The target is a BolA-like protein from a diatom (Bacillariophyta), possibly a single domain of it. Its site combines a helical surface with a neighbouring strand, and the binder is a 94-residue minibinder.

Target sequence: MSEVADQVKQVCETNFAPVEFVECIDESDGCGAKLRLTIASDVFDKVPLIQRHRKVQKILNEAGLGMDQIHAITIKAWTIEQYRKKQAA

Starting binder: SALAFFENLVDLARETGDPNDAALILATMIAYRERMVAAGQSVSPASGGLSEAVIERLARELASVISLKELKRMARKNRKKGEREADEYLKDNQ

Folding the sequences together gives this model.
């Protein structure tokens, strides 16, 4: 996949450890401009969704993967419990 | 854009079904729009902004989580939290 998507995945695996699941999909034909990110971690327990999004953006910005590099990113930040409920299909 | 950001959160709140998230998101959208209007900035959806009509549409989407009446009541109770979140969003995106 794209180098940017791989970097985003690795940064999130480190910063939201322990993670049950992290996936970053490049929707822009590999250039890294448009991404879909899913994270399942207990770090998000009792954290409002809007604050989860802010935490993810802050960590990406600090790693040099901010909006200068990524034009659009869709974030799904789940608790592990929420993620497992989605998997029960 | 602010529109895309809030649409993403609304979709996620509908998936999780947590009325507290729905209420905070609505309170944040209202506060965000108030800030933009006060600053003389565009709230047009074409500019990626949140018009009153867009916020009402997104509130009705959130109403799958709880009734619209209860959602608006809870959002009012979360007004100050919504203002803080909107201020943080604007700081991060300006």

The target's helical surface presents Leu49, Ile50, Gln51, His53 and Arg54, while the strand carries Thr74 through Trp78. All structures and outcomes here are computed predictions, untested by experiment. Each design makes mutations in the template, meaning the best binder so far.

Binder Glu85 touches target Ile50, hydrogen-bonds to Gln51 and forms a salt bridge with Arg54. Does Glu85→Gly improve or worsen predicted binding?

Result: Neither; it looks neutral, so the template stays. Glycine makes no lasting contact, but binder Glu88 picks up the bond to target Gln51, which may compensate.

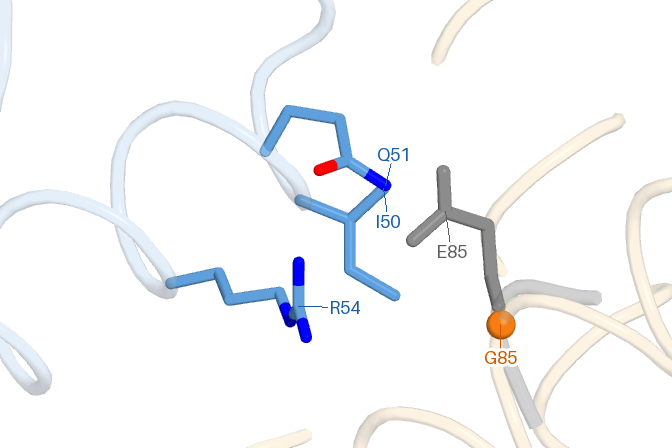
Glu85→Gly, with the old side chain gray, the new residue orange and target Ile50, Gln51 and Arg54 blue. In every panel, a dashed line is a polar contact in that particular model; the description keeps to bonds found in a majority of the models.

Leu12, on the binder's first helix, rests against target Leu49, Lys76 and Trp78. How does Leu12→Tyr change binding?

Result: It erodes predicted binding and is dropped. Tyrosine keeps those partners and hydrogen-bonds to the target's Ala77 backbone, but binder Leu9 loses target Leu49. The ring may crowd its neighbours.

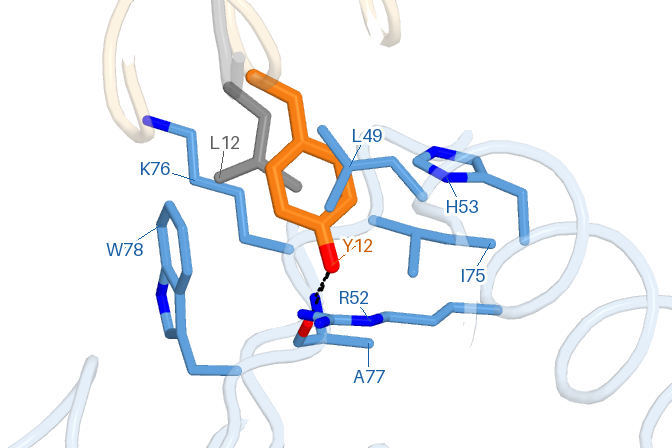
Leu12→Tyr beside target Leu49, Lys76, Ala77 and Trp78.

Binder Phe5, on the same helix, lies against target Ile50 and His53. How should Phe5→Arg rank against the template?

Result: Level in the prediction, so it is not kept. Arginine trades both contacts for a hydrogen bond to target Gln57, apparently an even exchange.

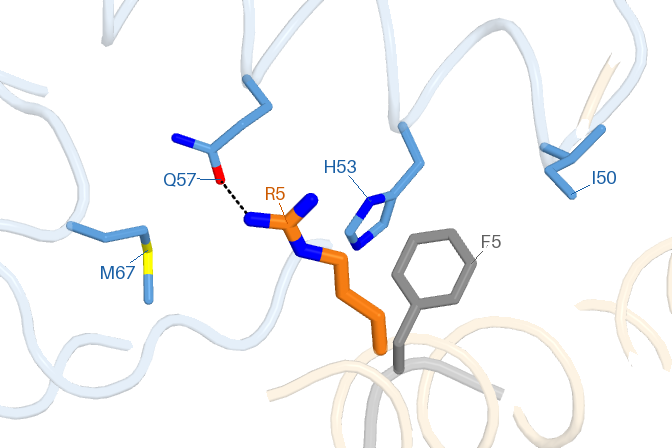
Phe5→Arg near target Ile50, His53 and Gln57.

Binder Glu15 pairs with target Lys76 and Lys86 and touches Trp78. Binder Leu24 meets target Pro48 and Ile50, and binder Glu88 meets target Arg54. Together, do Glu15→Arg, Leu24→Met and Glu88→Tyr improve or worsen binding?

Result: They worsen predicted binding and are discarded. Arg15 loses both salt bridges and brings positive charge near target Lys86. Met24 loses its hold, while Tyr88 still touches target Arg54. Repulsion and lost packing are both plausible causes.

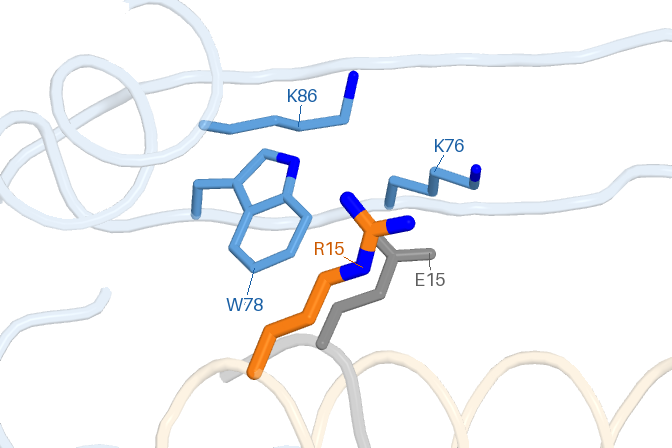
Glu15→Arg with target Lys76, Trp78 and Lys86.

Glu88, on the binder's fourth helix, leans on target Arg54. How does Glu88→Tyr alone change binding?

Result: It leaves predicted binding, and the template, as they are. The same contact persists, suggesting that the previous loss involves position 15, position 24 or both.

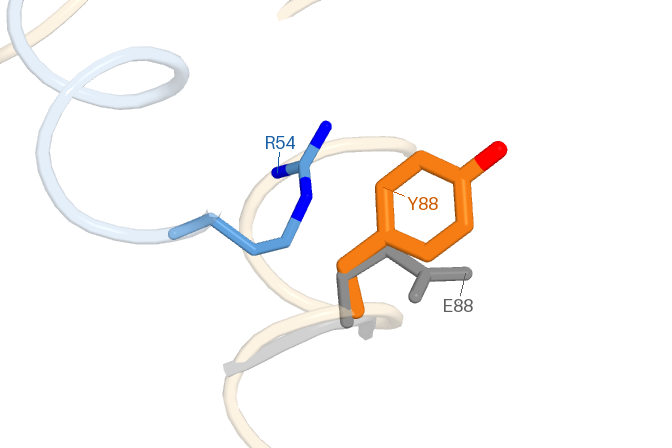
Glu88→Tyr beside target Arg54.

Glu88→Ser puts a small polar side chain at that contact with target Arg54. How should it rank?

Result: Level with the template in predicted binding, and not adopted. Serine still reaches the arginine, and binder Glu85 adds packing against target Gln51. Bulk seems unnecessary here.

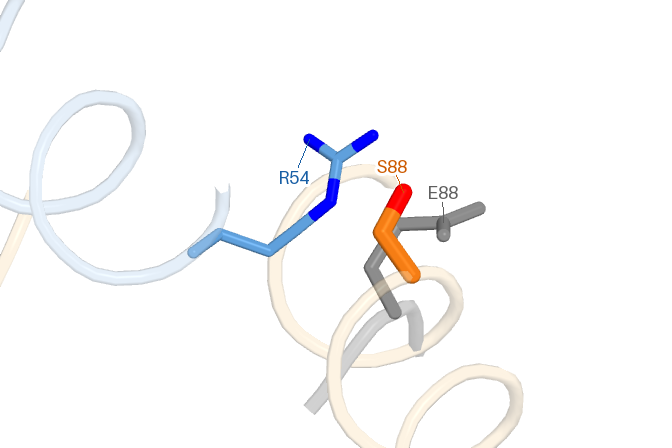
Glu88→Ser beside target Arg54.

Binder Asp92, further along the fourth helix, only grazes target Arg54. Does Asp92→Gln improve or worsen binding?

Result: Neither; the prediction is neutral and Asp92 stays. Glutamine brushes target Arg54, Gln57, Lys58 and Asn61, probably too lightly to matter.

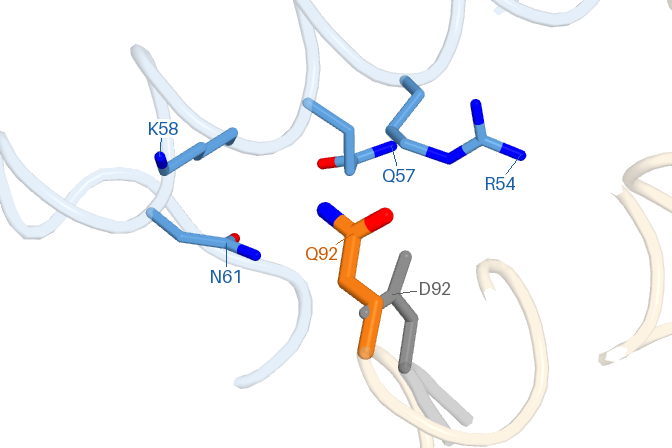
Asp92→Gln near target Arg54, Gln57, Lys58 and Asn61.

Glu85→Asp shortens the binder acid that contacts target Ile50, Gln51 and Arg54. How does it change binding?

Result: Predicted binding is unchanged, as is the template. Aspartate keeps the first two partners but loses the salt bridge. Binder Glu88 now bonds with target Gln51 and Arg54, so the two acids seem able to cover for each other.

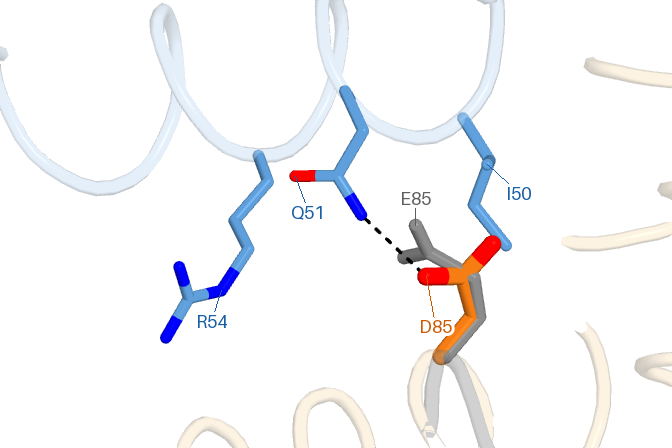
Glu85→Asp with target Ile50, Gln51 and Arg54.

Leu24, on the binder's second helix, sits against target Pro48 and Ile50. Where should Leu24→Phe rank?

Result: Level with the template in the prediction, so leucine stays. The ring keeps both contacts and adds target Gln51, while binder Phe5 reaches target Gln57. These additions bring no evident benefit.

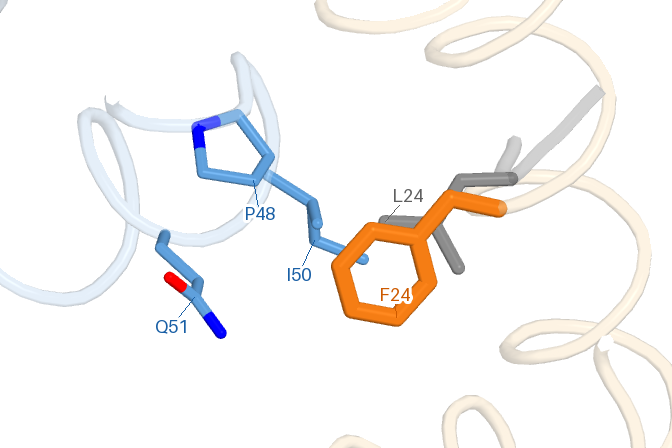
Leu24→Phe beside target Pro48, Ile50 and Gln51.

Binder Tyr89, on the fourth helix, has no consistent contact with the target. Does Tyr89→Val improve or worsen binding?

Result: Neither, by the prediction, and it is set aside. Valine touches target Ile50 and binder Glu88 gains a salt bridge to target Arg54, apparently to little net effect.

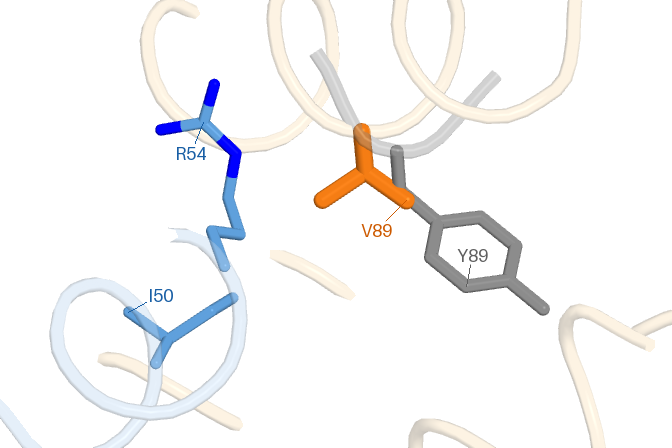
Tyr89→Val near target Ile50 and Arg54.

Glu88→Ile replaces the binder acid resting on target Arg54 with a branched hydrocarbon. How does it change binding?

Result: It boosts predicted binding, and this design becomes the template. Isoleucine touches the same arginine, as tyrosine and serine do, so the contacts do not explain the gain.

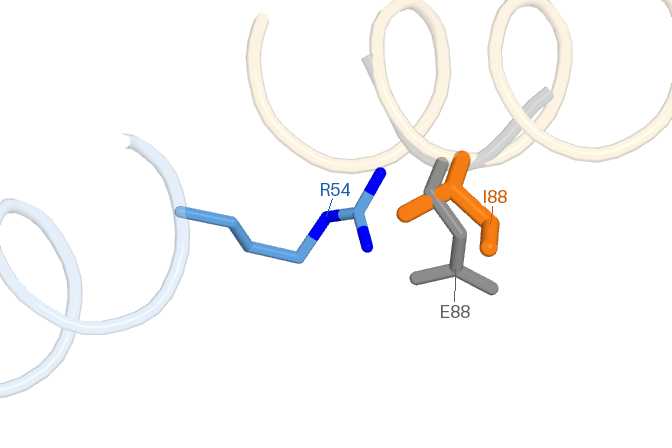
Glu88→Ile beside target Arg54.

Binder Phe5 touches target Ile50 and His53, binder Glu85 engages target Ile50, Gln51 and Arg54, and binder Ile88 rests on that arginine. How should a design combining Phe5→Leu, Glu85→Tyr and Ile88→Glu rank?

Result: Above the template in predicted binding, and all three mutations carry forward. Leu5 keeps only target His53, while binder Phe6 reaches target Ile50. Tyr85 lies against target Ile50 and Gln51, and the restored Glu88 forms a salt bridge with target Arg54. Binder Thr16 loses target Gln82. Dividing packing and charge pairing between positions 85 and 88 may help, but this design cannot credit any one mutation.

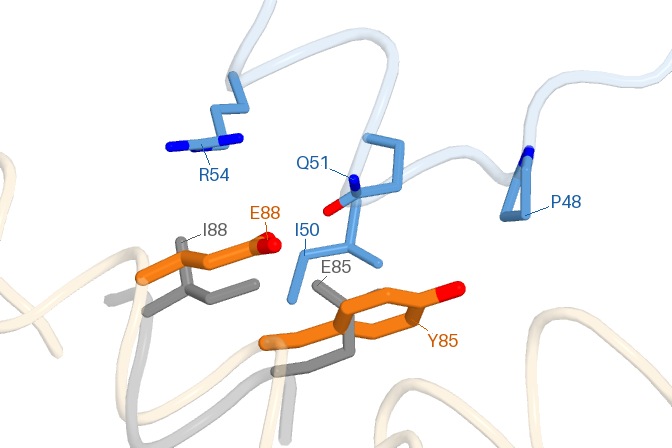
Glu85→Tyr and Ile88→Glu with target Pro48, Ile50, Gln51 and Arg54.

Binder Leu5 now touches target His53. Does the reversal Leu5→Phe improve or worsen binding?

Result: It worsens predicted binding, so leucine stays. Phenylalanine regains target Ile50 as binder Phe6 loses it, and binder Asn8 gains target Thr74. Leucine is thus preferred in this template, perhaps because it lets the helix settle more comfortably.

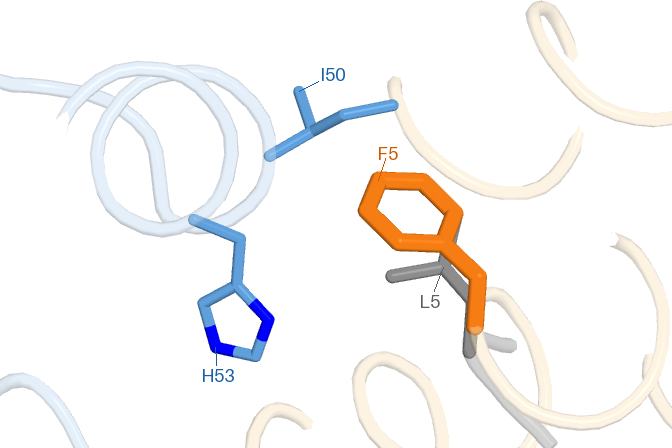
Leu5→Phe beside target Ile50 and His53.

In this template, binder Leu12 contacts target Lys76 and Trp78. How does Leu12→Asp change binding?

Result: It boosts predicted binding and joins the template. Aspartate nestles among target Leu49, His53 and Lys76, hydrogen-bonding to His53, Trp78 and the Ala77 backbone. Binder Asn8, Glu15 and Thr16 gain contacts, while Leu5 and Phe6 lose theirs. A short acid probably satisfies polar groups that leucine can only cover, without the bulk of tyrosine.

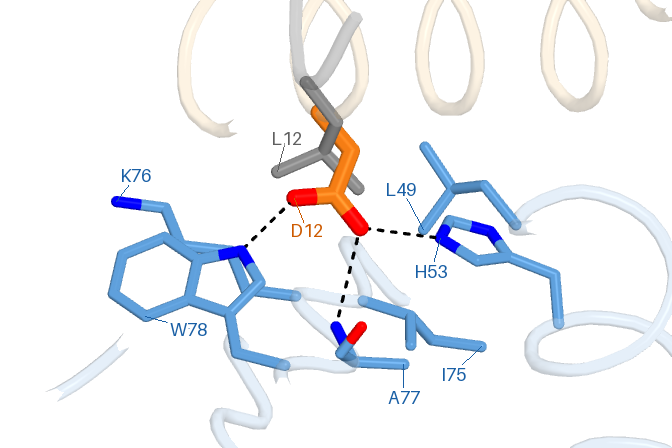
Leu12→Asp among target Leu49, His53, Lys76, Ala77 and Trp78.

Binder Leu9 touches target Leu49, Ile50 and His53. Binder Glu15 pairs with target Lys76 and meets Trp78, and binder Asp21 touches target Leu49 and hydrogen-bonds to its backbone. How should Leu9→Ile, Glu15→Asp and Asp21→Gly together rank?

Result: Below the template in predicted binding, so none is kept. Asp15 pairs with target Lys76 and Lys86, and other first-helix contacts appear, but Ile9 and Gly21 both lose target Leu49. That loss may outweigh the gains, though the mutations are not tested separately.

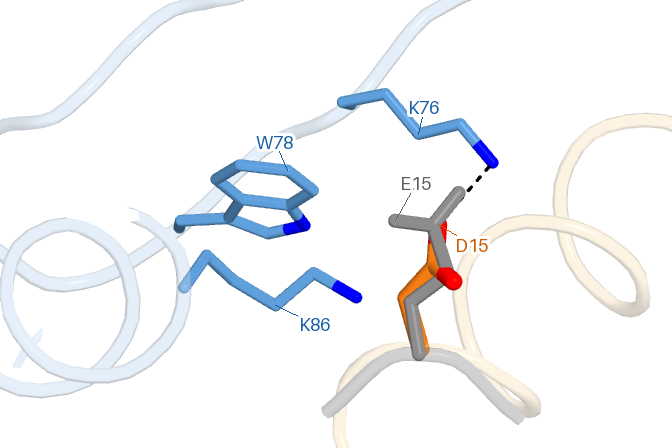
Glu15→Asp with target Lys76, Trp78 and Lys86.

Binder Asn8 touches target Thr74 and hydrogen-bonds to the Ile75 backbone. Binder Leu9 covers target Leu49, Ile50 and His53, and binder Glu88 bonds with target Gln51 and Arg54. Together, do Asn8→Gln, Leu9→Arg and Glu88→Gly improve or worsen binding?

Result: They greatly worsen predicted binding and are discarded. Gln8 only skims the strand, Arg9 gives up target Leu49 and bonds to the Ile75 backbone, and Gly88 offers just a backbone hydrogen bond to target Arg54. Binder Asp12 gains a salt bridge to target Lys76 but loses its bond to Ala77. A charge beside the hydrophobic patch may unsettle this network, but any of the three could contribute.

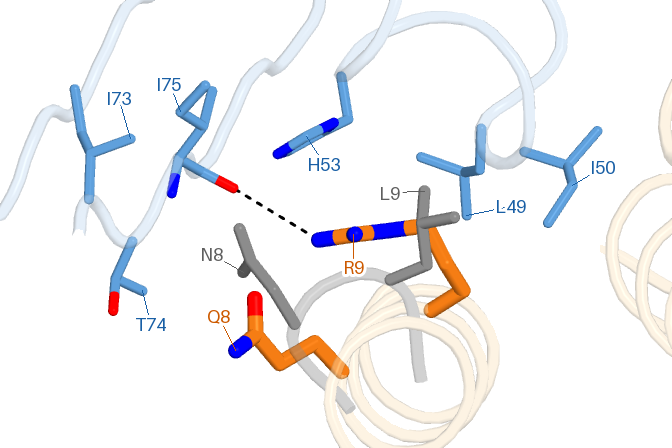
Leu9→Arg and Asn8→Gln near target Leu49, Ile50, His53, Thr74 and Ile75.

Glu88→Asp shortens the binder acid bonded to target Gln51 and Arg54. How does it change binding?

Result: It leaves predicted binding as is, and Glu88 stays. Aspartate touches the arginine but loses both polar bonds, suggesting that they add little.

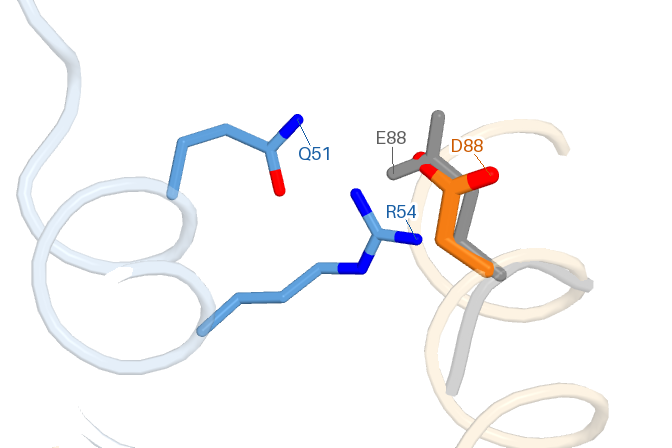
Glu88→Asp beside target Gln51 and Arg54.

Glu88→Thr removes the charge from that same contact with target Gln51 and Arg54. How should it rank?

Result: Level in the prediction, so the template stands. Threonine keeps only the packing against the arginine, again implying that the salt bridge is dispensable.

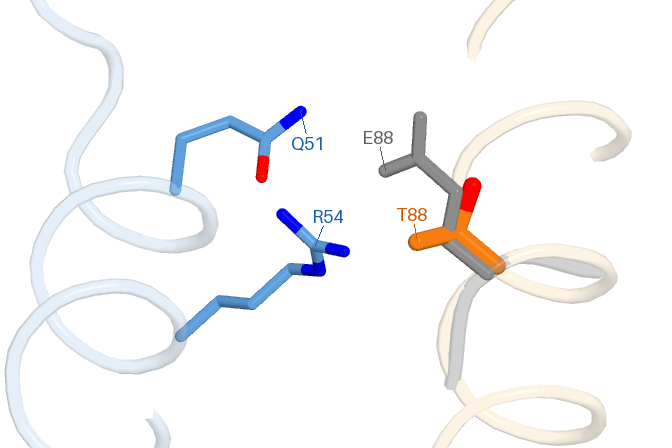
Glu88→Thr beside target Gln51 and Arg54.

The best design overall carries Phe5→Leu, Leu12→Asp and Glu85→Tyr. Its predicted binding ranks far above the starting binder's, and its interface is modelled with confidence.

Final binder: SALALFENLVDDARETGDPNDAALILATMIAYRERMVAAGQSVSPASGGLSEAVIERLARELASVISLKELKRMARKNRKKGERYADEYLKDNQ

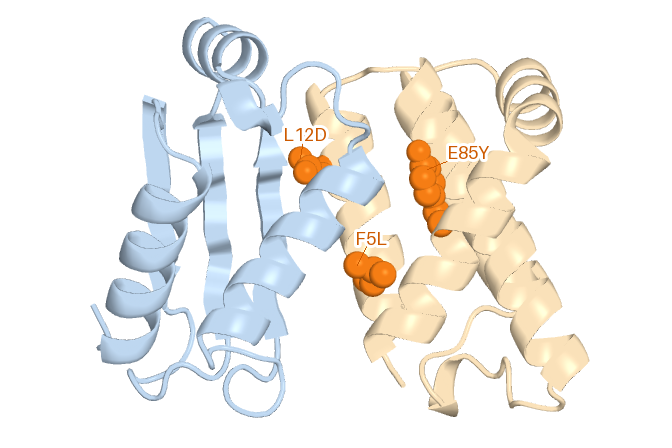
The final complex, with the target pale blue, the binder pale orange and side chains that differ from the start as orange spheres.

The predictions favor a binder whose first helix joins hydrophobic packing to well-placed polar groups. The clearest preference is for a short acid at position 12, bonding to target His53, Trp78 and the Ala77 backbone. Around it, binder Leu9 covers target Leu49, Ile50 and His53, binder Asn8 and Asp21 hydrogen-bond to the target's backbone, and an acid at position 15 faces target Lys76. Support for these four comes only from combined mutations.

Elsewhere on the binder, leucine is preferred to phenylalanine at position 5, and either suits position 24, against target Pro48. Binder Thr28 and Tyr85 rest on target Ile50, though neither has its contribution isolated. Position 88 accepts many side chains beside target Arg54.

The predictions argue against tyrosine at position 12 and, less certainly, against positive charge at positions 9 or 15 and loss of the contacts with target Leu49. Extra contacts at the edge of the site bring little predicted gain on their own.